Mutations in a nanobody directed at FliT from Propionivibrio

The nanobody covers a helical surface of the flagellar protein FliT, where leucine and isoleucine side chains lie among acidic residues and a histidine. All structures and effects on binding described here are a model's predictions, plausible estimates that have not been measured.

Target sequence: MEIERQYLAALDLTHQMVIAAGTQDWETLTGLEKLRAERIAATPSIASLTSSLEPALARRIATIITEIERENVEILEQIQAWQKHARILLRLDKSEPLPERQQ

Starting nanobody: QVQLVETGGGLVQAGGSLRLSCAASGNIRHIRSMGWFRQAPGKQRELVAAINIVGTTNYADSVKGRFTISRDNTKGSVYLQMNSLKPEDTAVYYCAADEKYLLSDDPDYWGRGTQVTVSS

Backbone model:
């Protein structure tokens, strides 16, 4: 239960990042990313724990990790949509794409 | 802008069962957890059961083994199956929803509540 809650806390931070990205609150997004990185660094890797975890718990944690990955994709999509929109507003006659953010 | 509507409350004899339902509507895009709180007269409101969209559940110790929370994966609906009811389960039951995966002590949204009365 404690390990599951640690992964859920990282997921909660990830979802807050989705909301921040959707509202173009980039300062909040950056702060949340730093907090999430600190949380993840403090959390044991599921790979290091798999042989000691109950199978049902391991499956639940894997589901949480998958959801974090899904929400990361959503965050990137929001950033990319904003970058495309900002390029159009700032460079009305330019056809060059804005640089994509790399993970 | 999220509305929660509870159904299924009522009067039941001790040892009986009830099933509560809660439907969420409105802008539910960011809801990640839902659950049930209850408040008996003269007592503080307490968490009864919670579930999130990744399937994590949590129960109050007083209801473990008797109550089961479940979620409809295709809807914004949650259910509370209450078995082996006792008079001390008598309370107003409130549906709650939160944008966090871990349902907080102060959820973002509340229903109006439904009365559950367990007679001896």
């Amino acid at each position: 239960m404690e390990i599951e809650r640690q992964y859920l806390a990282a997921l909660d931070l990830t979802h807050q990042m989705v909301i921040a990205a959707g509202t173009q609150d980039w300062e909040t997004l950056t702060g949340l990313e730093k907090l999430r990185a600190e949380r993840i660094a403090a959390t044991p890797s599921i790979a290091s724990l798999t042989s000691s975890l109950e199978p049902a718990l391991a499956r639940r944690i894997a589901t949480i990790i998958t959801e974090i990955e899904r929400e990361n994709v959503e965050i990137l999509e929001q950033i990319q949509a904003w970058q495309k929109h900002a390029r159009i507003l700032l460079r009305l006659d330019k056809s060059e794409p804005l640089p994509e953010r790399q993970q | 802008q999220v509305q929660l509507v509870e159904t299924g409350g009522g009067l039941v004899q001790a040892g009986g069962s009830l099933r509560l339902s809660c439907a969420a509507s409105g802008n539910i895009r960011h809801i990640r957890s839902m659950g049930w709180f209850r408040q008996a007269p003269g007592k503080q409101r307490e968490l009864v059961a919670a579930i999130n969209i990744v399937g994590t559940t949590n129960y109050a110790d007083s209801v473990k083994g008797r109550f089961t929370i479940s979620r409809d994966n295709t809807k914004g609906s949650v259910y509370l199956q209450m078995n082996s009811l006792k008079p001390e389960d008598t309370a107003v039951y409130y549906c709650a929803a939160d944008e966090k995966y871990l349902l907080s002590d102060d959820p973002d949204y509340w229903g109006r509540g439904t009365q559950v009365t367990v007679s001896s």

Residues are numbered sequentially along each chain, not by an antibody scheme. In the starting complex, the binder's CDR1 reaches target His15, Ile19, Glu71 and Glu74. CDR2 meets target Glu4, Leu8, Thr63 and Glu67, while CDR3 lies over target Leu8, Leu11, Asp12, His15, Glu67 and Glu71. Each trial mutates the binder and is compared with the template, the best design up to that point.

Trial 1. Asn52Phe + Val54Leu + Thr56Tyr is predicted to impair binding severely. All are CDR2 positions: Asn52 grazes target Leu8, Val54 rests against target Thr63 and Glu67, and Thr56 contacts target Leu8 and hydrogen-bonds to target Glu4. The variant cannot be placed reliably, so its contacts are unknown. Every replacement is larger, and together they may crowd the loop against the helices. The starting design remains the template.

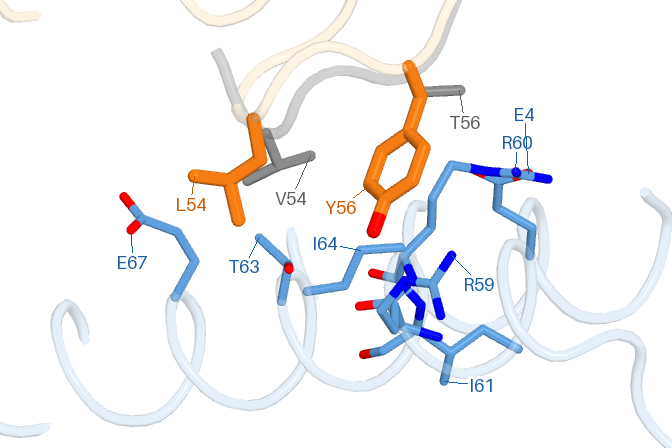
Val54Leu and Thr56Tyr are laid onto the template's pose near target Glu4, Thr63, Ile64 and Glu67, with old side chains gray, new ones orange and target residues blue. In every panel, a dashed line is a polar contact in that particular model; the text counts only contacts that most of the models share.

Trial 2. Arg32His + Thr56Leu + Leu102Arg is far inferior by the score and yields no dependable complex. In the template, Arg32 of CDR1 hydrogen-bonds to target His15 and forms a salt bridge with target Glu71, which a shorter, mostly neutral histidine is unlikely to reproduce. Leucine at 56 lacks the hydroxyl, and arginine at 102 in CDR3 brings charge to a nonpolar contact with target Leu8. Any of these could contribute.

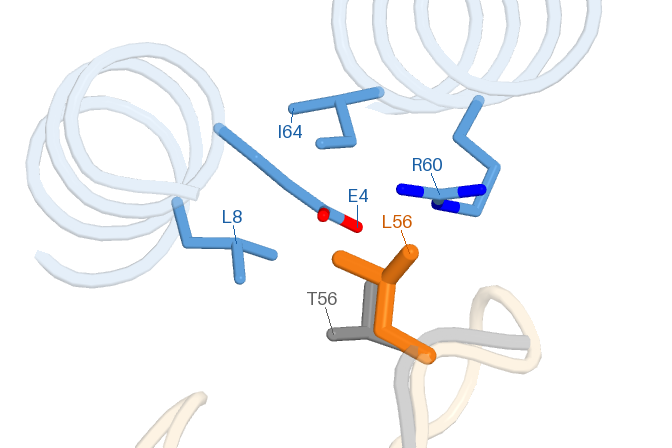
Thr56Leu is overlaid on the template's pose beside target Glu4, Leu8, Arg60 and Ile64.

Trial 3. Thr57Ile + Glu99Leu + Lys100Arg is predicted to improve binding. In CDR3, Glu99 only skims target His15 and Ile19, whereas Leu99 settles against Ile19, a better partner for a hydrocarbon than for a carboxylate. Arg100 lies against target Asp12 as lysine did, keeping a positive charge beside the acid. Position 57 in CDR2 makes no lasting contact with either side chain. The new nonpolar contact is a plausible cause, though it is not tested alone. All three mutations enter the template.

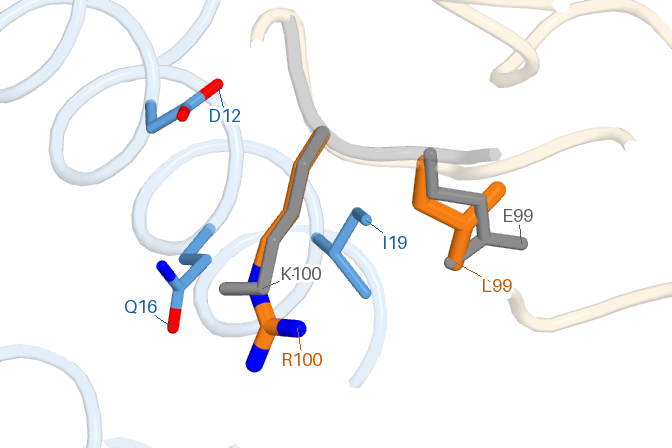
Lys100Arg and Glu99Leu are shown with target Asp12, Gln16 and Ile19.

Trial 4. For Arg32Ser + Asn58His + Leu102Met, the predicted effect is negative. Ser32 hydrogen-bonds to target His15, but gives up arginine's packing there and its salt bridge with target Glu71; binder His30 also stops packing against His15. Met102 touches target Leu8 and Ala9 but loses the backbone hydrogen bond to target Asp12. In CDR2, His58 drops a faint contact with target Arg5. These losses apparently outweigh any relief from moving Arg32's charge away from target Arg70, and the template stands.

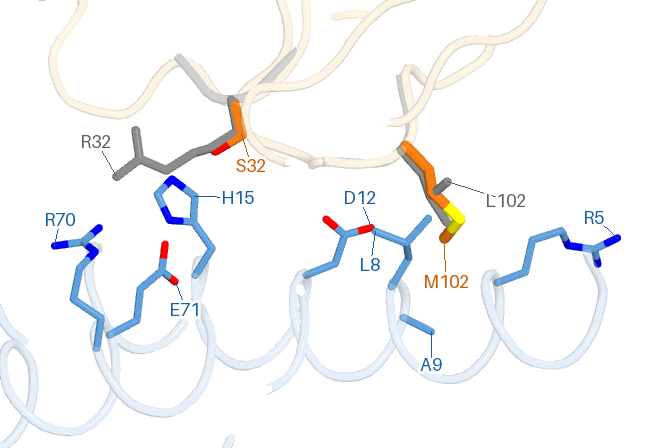
Leu102Met and Arg32Ser appear with target Leu8, Ala9, Asp12, His15, Arg70 and Glu71.

Trial 5. Asn52Asp + Thr56Asp + Leu102Arg is predicted to diminish binding sharply, and the model finds no convincing placement. Each of the original residues borders target Leu8, Asn52 only lightly, and each becomes charged. Charged groups are costly to strip of water beside a leucine, and Asp56 might also be repelled by nearby target Glu4.

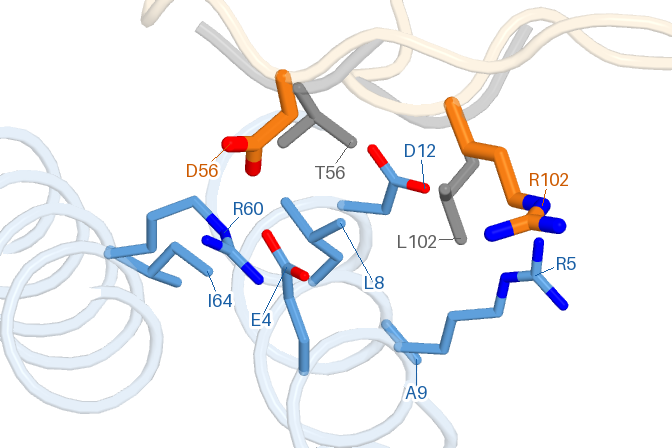
Leu102Arg and Thr56Asp are superposed on the template's pose near target Glu4, Leu8, Ala9 and Asp12.

Trial 6. Asn52Val + Thr56Gln + Arg100Tyr is much inferior by the score. With no trustworthy complex, only the old contacts offer clues. Tyrosine removes the positive charge next to target Asp12, while glutamine puts a longer polar chain where Thr56 meets target Leu8. Valine might seem suited to Leu8, but any benefit at 52 is not visible in this combination.

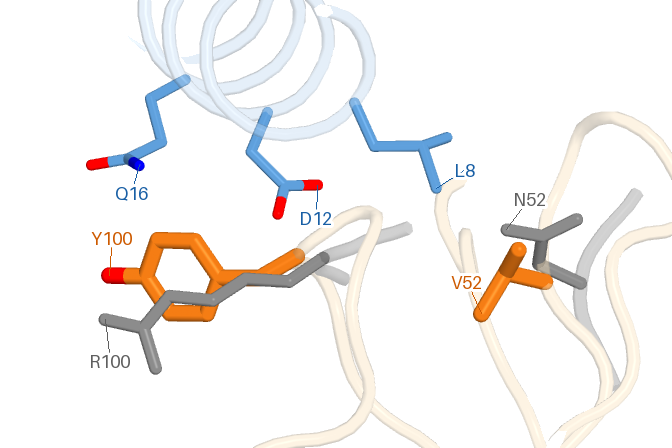
Arg100Tyr and Asn52Val are placed on the template's pose with target Leu8, Asp12 and Gln16.

Trial 7. The predicted effect of Arg32Tyr + Asn52Ile + Arg100His is strongly negative, leaving the binder's position uncertain. The arginines facing target Glu71 and Asp12 both give way to largely uncharged rings, which probably weakens the attraction to this acidic surface. Ile52 adds branched bulk near target Leu8, with an effect that cannot be separated from the others.

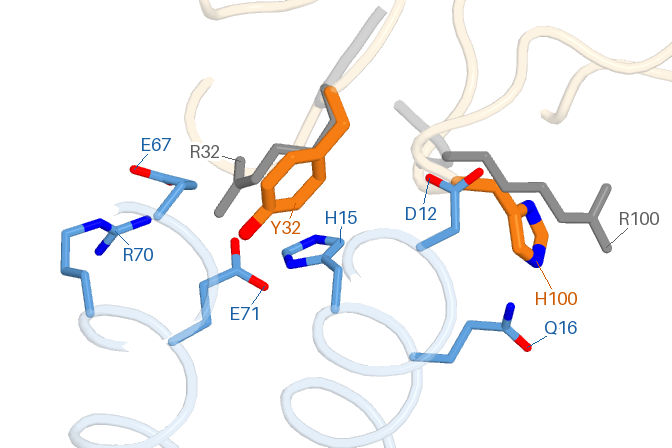
Arg32Tyr and Arg100His are overlaid on the template's pose near target Asp12, His15, Arg70 and Glu71.

Trial 8. Arg32Lys + Thr56Ile + Tyr101His is predicted to impair binding greatly, and no reliable arrangement emerges. In the template, Tyr101 of CDR3 spans both helices, lying against target Leu11, Asp12 and His15 and hydrogen-bonding to target Glu67 and Glu71. Its backbone also bonds to Asp12. Histidine is probably too short to bridge this site. Lys32 keeps the charge but changes its geometry, and Ile56 enlarges the side chain at target Leu8.

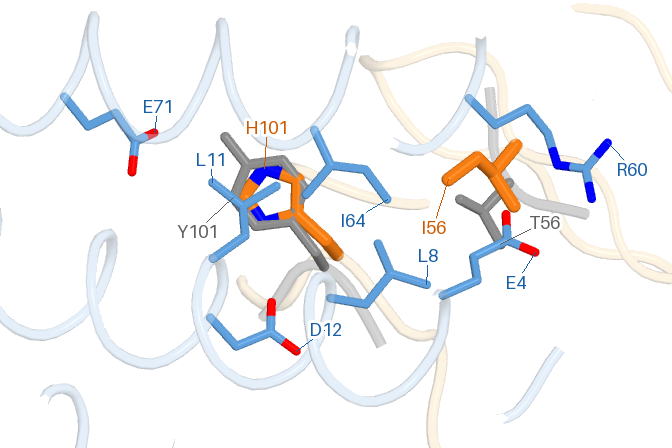
Tyr101His and Thr56Ile are shown with target Leu8, Leu11, Asp12, Ile64 and Glu71.

Trial 9. His30Thr + Arg32His + Leu99Tyr ranks as far inferior by the score. His30 in CDR1 normally lies against target His15 and Ile19, with a backbone hydrogen bond to His15; Arg32 and Leu99 complete the cover of that patch. The variant has no credible docked structure. A smaller residue at 30, loss of charge at 32 and a larger ring at 99 may together spoil the fit.

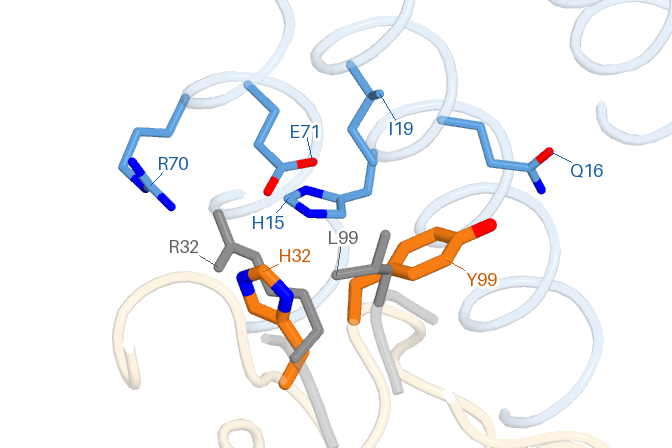
Arg32His and Leu99Tyr are drawn with target His15, Ile19, Arg70 and Glu71.

Trial 10. Arg32Tyr + Thr56Lys + Tyr101Leu is predicted to diminish binding heavily, without a well-defined complex. Target Glu71 stands to lose both its salt bridge from Arg32 and its hydrogen bond from Tyr101. Leucine could still touch target Leu11 but has no polar group for the glutamates, and Lys56 introduces charge beside target Leu8.

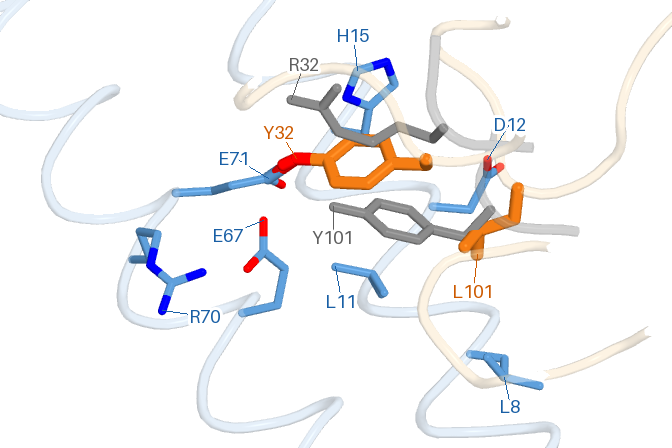
Tyr101Leu and Arg32Tyr appear with target Leu11, Asp12, His15, Glu67 and Glu71.

Trial 11. With Leu99Pro + Arg100Ala + Tyr101Leu, the predicted effect is severely negative. These consecutive CDR3 residues cover target Ile19, Asp12 and the site between Leu11 and the glutamates. Proline restricts the backbone, alanine removes charge and reach, and leucine removes the phenol. The model cannot settle on a placement, so the share of each is unknown.

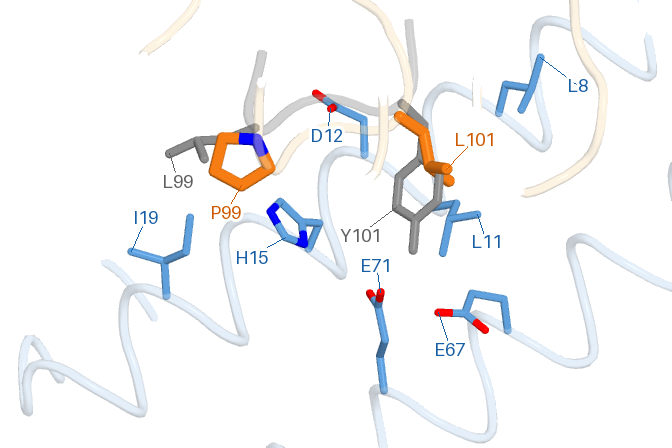
Tyr101Leu and Leu99Pro are shown with target Leu11, Asp12, His15, Ile19, Glu67 and Glu71.

Trial 12. Asn52Gln + Leu99Phe + Arg100Tyr is predicted to impair binding markedly, again with an unresolved binding mode. Phe99 stays nonpolar but may be too bulky for leucine's place against target Ile19. Tyr100 takes the positive charge away from target Asp12, and Gln52 lengthens the amide side chain near target Leu8. Arg100Tyr is shared with trial 6, which makes it suspect without isolating it.

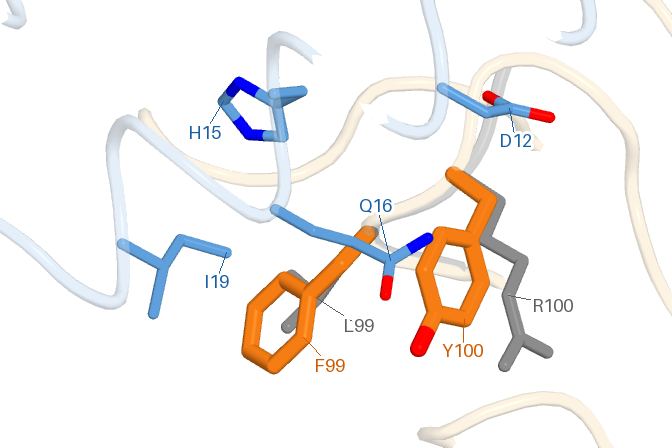
Arg100Tyr and Leu99Phe are laid onto the template's pose beside target Asp12, His15, Gln16 and Ile19.

Trial 13. By the score, Val54Asn + Tyr101Thr + Leu102Asn is greatly inferior, and its orientation on the target is indeterminate. Small polar residues replace side chains that rest on target Thr63 and Glu67 (Val54), Leu11 and His15 (Tyr101), and Leu8 (Leu102). Much of the buried nonpolar surface is presumably lost, and threonine's hydroxyl is unlikely to reach as far as tyrosine's.

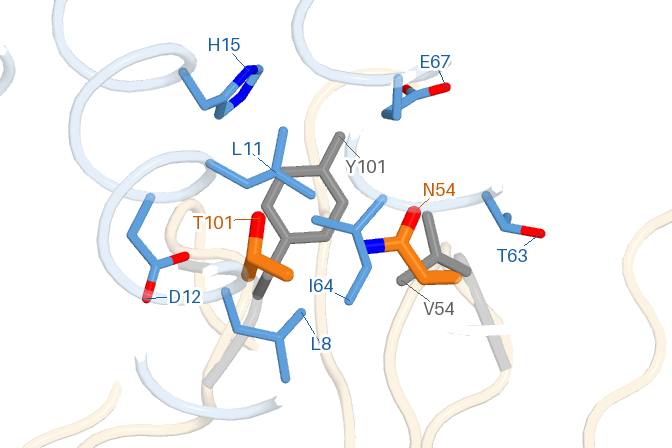
Tyr101Thr and Val54Asn are superposed on the template's pose near target Leu11, His15, Thr63 and Glu67.

Trial 14. Asn52Arg + Thr56Trp + Leu102His is predicted to diminish binding drastically. The changes converge on target Leu8, where a long cation, a large indole and a polar ring replace compact or aliphatic neighbours. No firm structure is obtained, but crowding is a reasonable inference, as in trial 1.

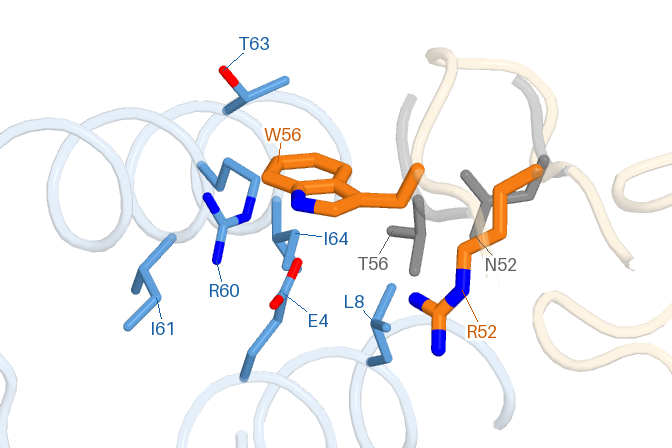
Thr56Trp and Asn52Arg are placed on the template's pose with target Glu4, Leu8, Arg60 and Ile64.

Trial 15. Arg32Tyr + Tyr101Gly + Leu102Gly has a large negative predicted effect and gives no dependable complex. The glycines remove the side chains covering target Leu8 and Leu11 and may loosen the backbone that hydrogen-bonds to target Asp12. Tyr32 cannot replace the salt bridge with target Glu71.

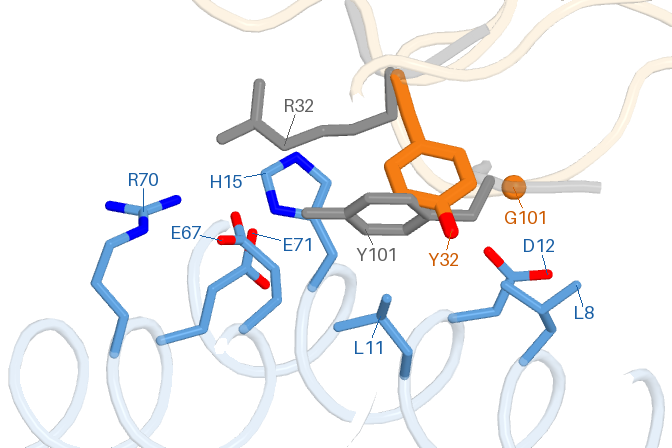
Tyr101Gly and Arg32Tyr are overlaid on the template's pose near target Leu11, Asp12, His15, Glu67 and Glu71.

Trial 16. Arg29Ser + Thr56Val + Tyr101Asn is far inferior by the score, with no convincing placement. Arg29 in CDR1 only brushes target Glu74 in this template, and valine preserves the shape of Thr56 against target Leu8. Suspicion therefore falls mainly on Asn101, which can form hydrogen bonds but lacks the ring and length that link target Leu11 to Glu67 and Glu71.

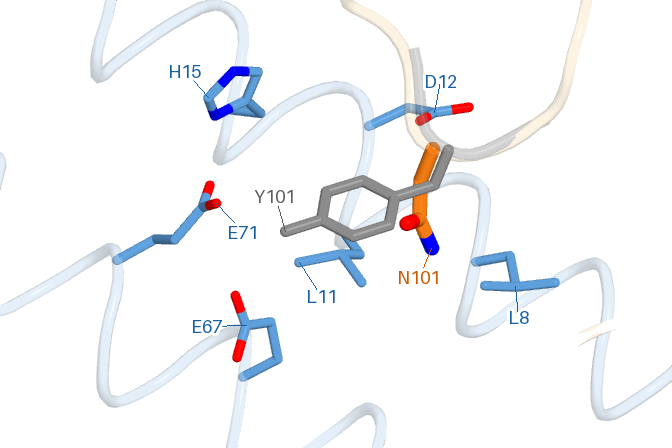
Tyr101Asn is laid onto the template's pose among target Leu11, Asp12, His15, Glu67 and Glu71.

Trial 17. Asn52Val + Ile53Glu + Tyr101Arg is predicted to impair binding severely, and the complex is poorly defined. Ile53 in CDR2 lightly touches target Glu67, so glutamate there risks repulsion. Arg101 could in principle pair with the target's acids, but may fill the space over Leu11 less well than a ring. Val52 again alters the edge of the contact with target Leu8.

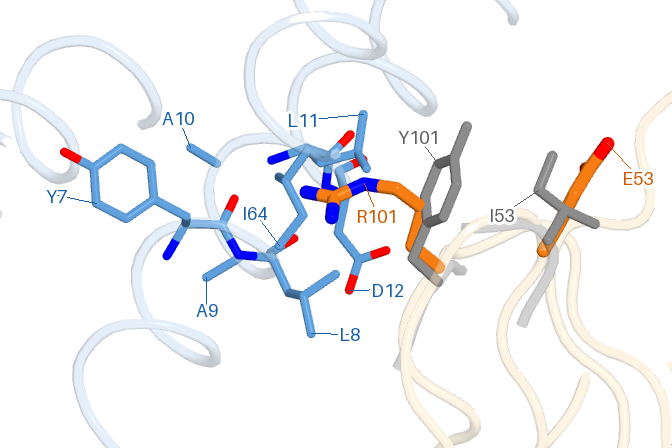
Tyr101Arg and Ile53Glu are superposed on the template's pose near target Leu8, Leu11, Asp12 and Ile64.

Trial 18. Ile53Thr + Asp98Gly + Leu102Ile is predicted to boost binding. Ile102 retains leucine's contact with target Leu8 and the backbone hydrogen bond to target Asp12. Thr53 gives up a marginal contact with target Glu67, and position 98 in CDR3 has no persistent contact before or after. Elsewhere, binder Val54 now reaches target Leu11, and the backbone of binder Leu99 hydrogen-bonds to target Gln16. The mutated residues' own contacts do not explain the gain; the loops may seat better, or benefit from shedding a negative charge. All three mutations are carried forward.

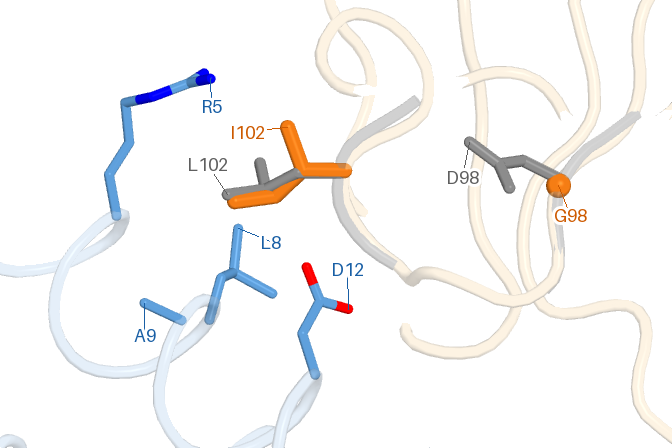
Leu102Ile and Asp98Gly are shown with target Arg5, Leu8, Ala9 and Asp12.

Trial 19. For Leu99Glu + Arg100Tyr + Tyr101Phe, the predicted effect is strongly negative, and no reliable complex forms in the model. Phe101 keeps the ring but lacks the hydroxyl for target Glu67 and Glu71. Tyr100 removes the charge beside target Asp12, and Glu99 returns an acid to target Ile19. The starting design docks with Glu99, so that reversion alone seems unlikely to explain the collapse.

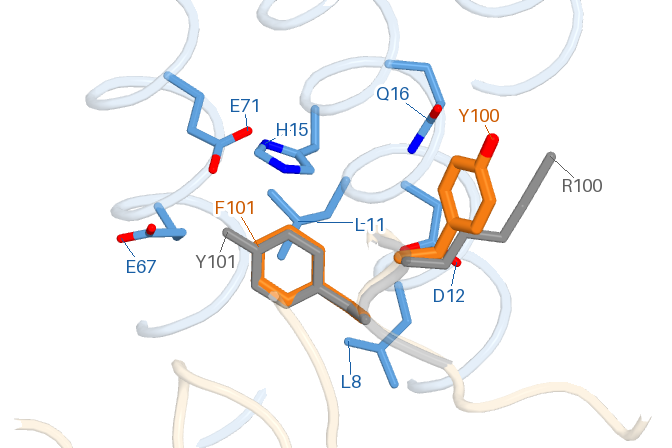
Tyr101Phe and Arg100Tyr are overlaid on the template's pose near target Asp12, His15, Glu67 and Glu71.

The best design is the template from trial 18, carrying Ile53Thr + Thr57Ile + Asp98Gly + Glu99Leu + Lys100Arg + Leu102Ile. It is far superior to the start by the score, although its predicted interface has only moderate confidence.

Final nanobody: QVQLVETGGGLVQAGGSLRLSCAASGNIRHIRSMGWFRQAPGKQRELVAAINTVGTINYADSVKGRFTISRDNTKGSVYLQMNSLKPEDTAVYYCAAGLRYILSDDPDYWGRGTQVTVSS

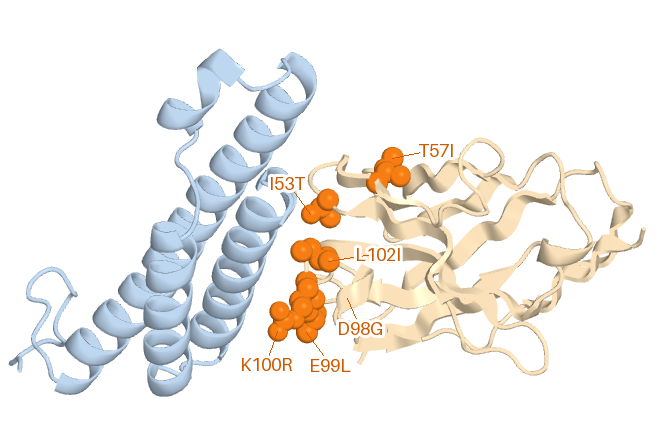
The whole final complex is shown with the target pale blue, the binder pale orange and the side chains that differ from the start as orange spheres.

Since mutations always come in groups, preferences at single positions remain inferences. The predictions favor a binder centred on Tyr101, with its ring against target Leu11 and His15 and its hydroxyl toward target Glu67 and Glu71. Around it they favor leucine at 99 for target Ile19, leucine or isoleucine at 102 for target Leu8, and a CDR3 backbone that hydrogen-bonds to target Asp12 and Gln16. Positive side chains suit the target's acids: Arg32 at Glu71, arginine or lysine at 100 beside Asp12, and Arg29, which pairs with Glu74 in the final model. Binder His30 covers target His15 and Ile19, while CDR2 fares best with the compact Asn52, Val54 and Thr56. The predictions argue against replacing Tyr101 or Arg32, removing the charge at 100, putting aromatic rings at 99, and adding bulk or charge around target Leu8.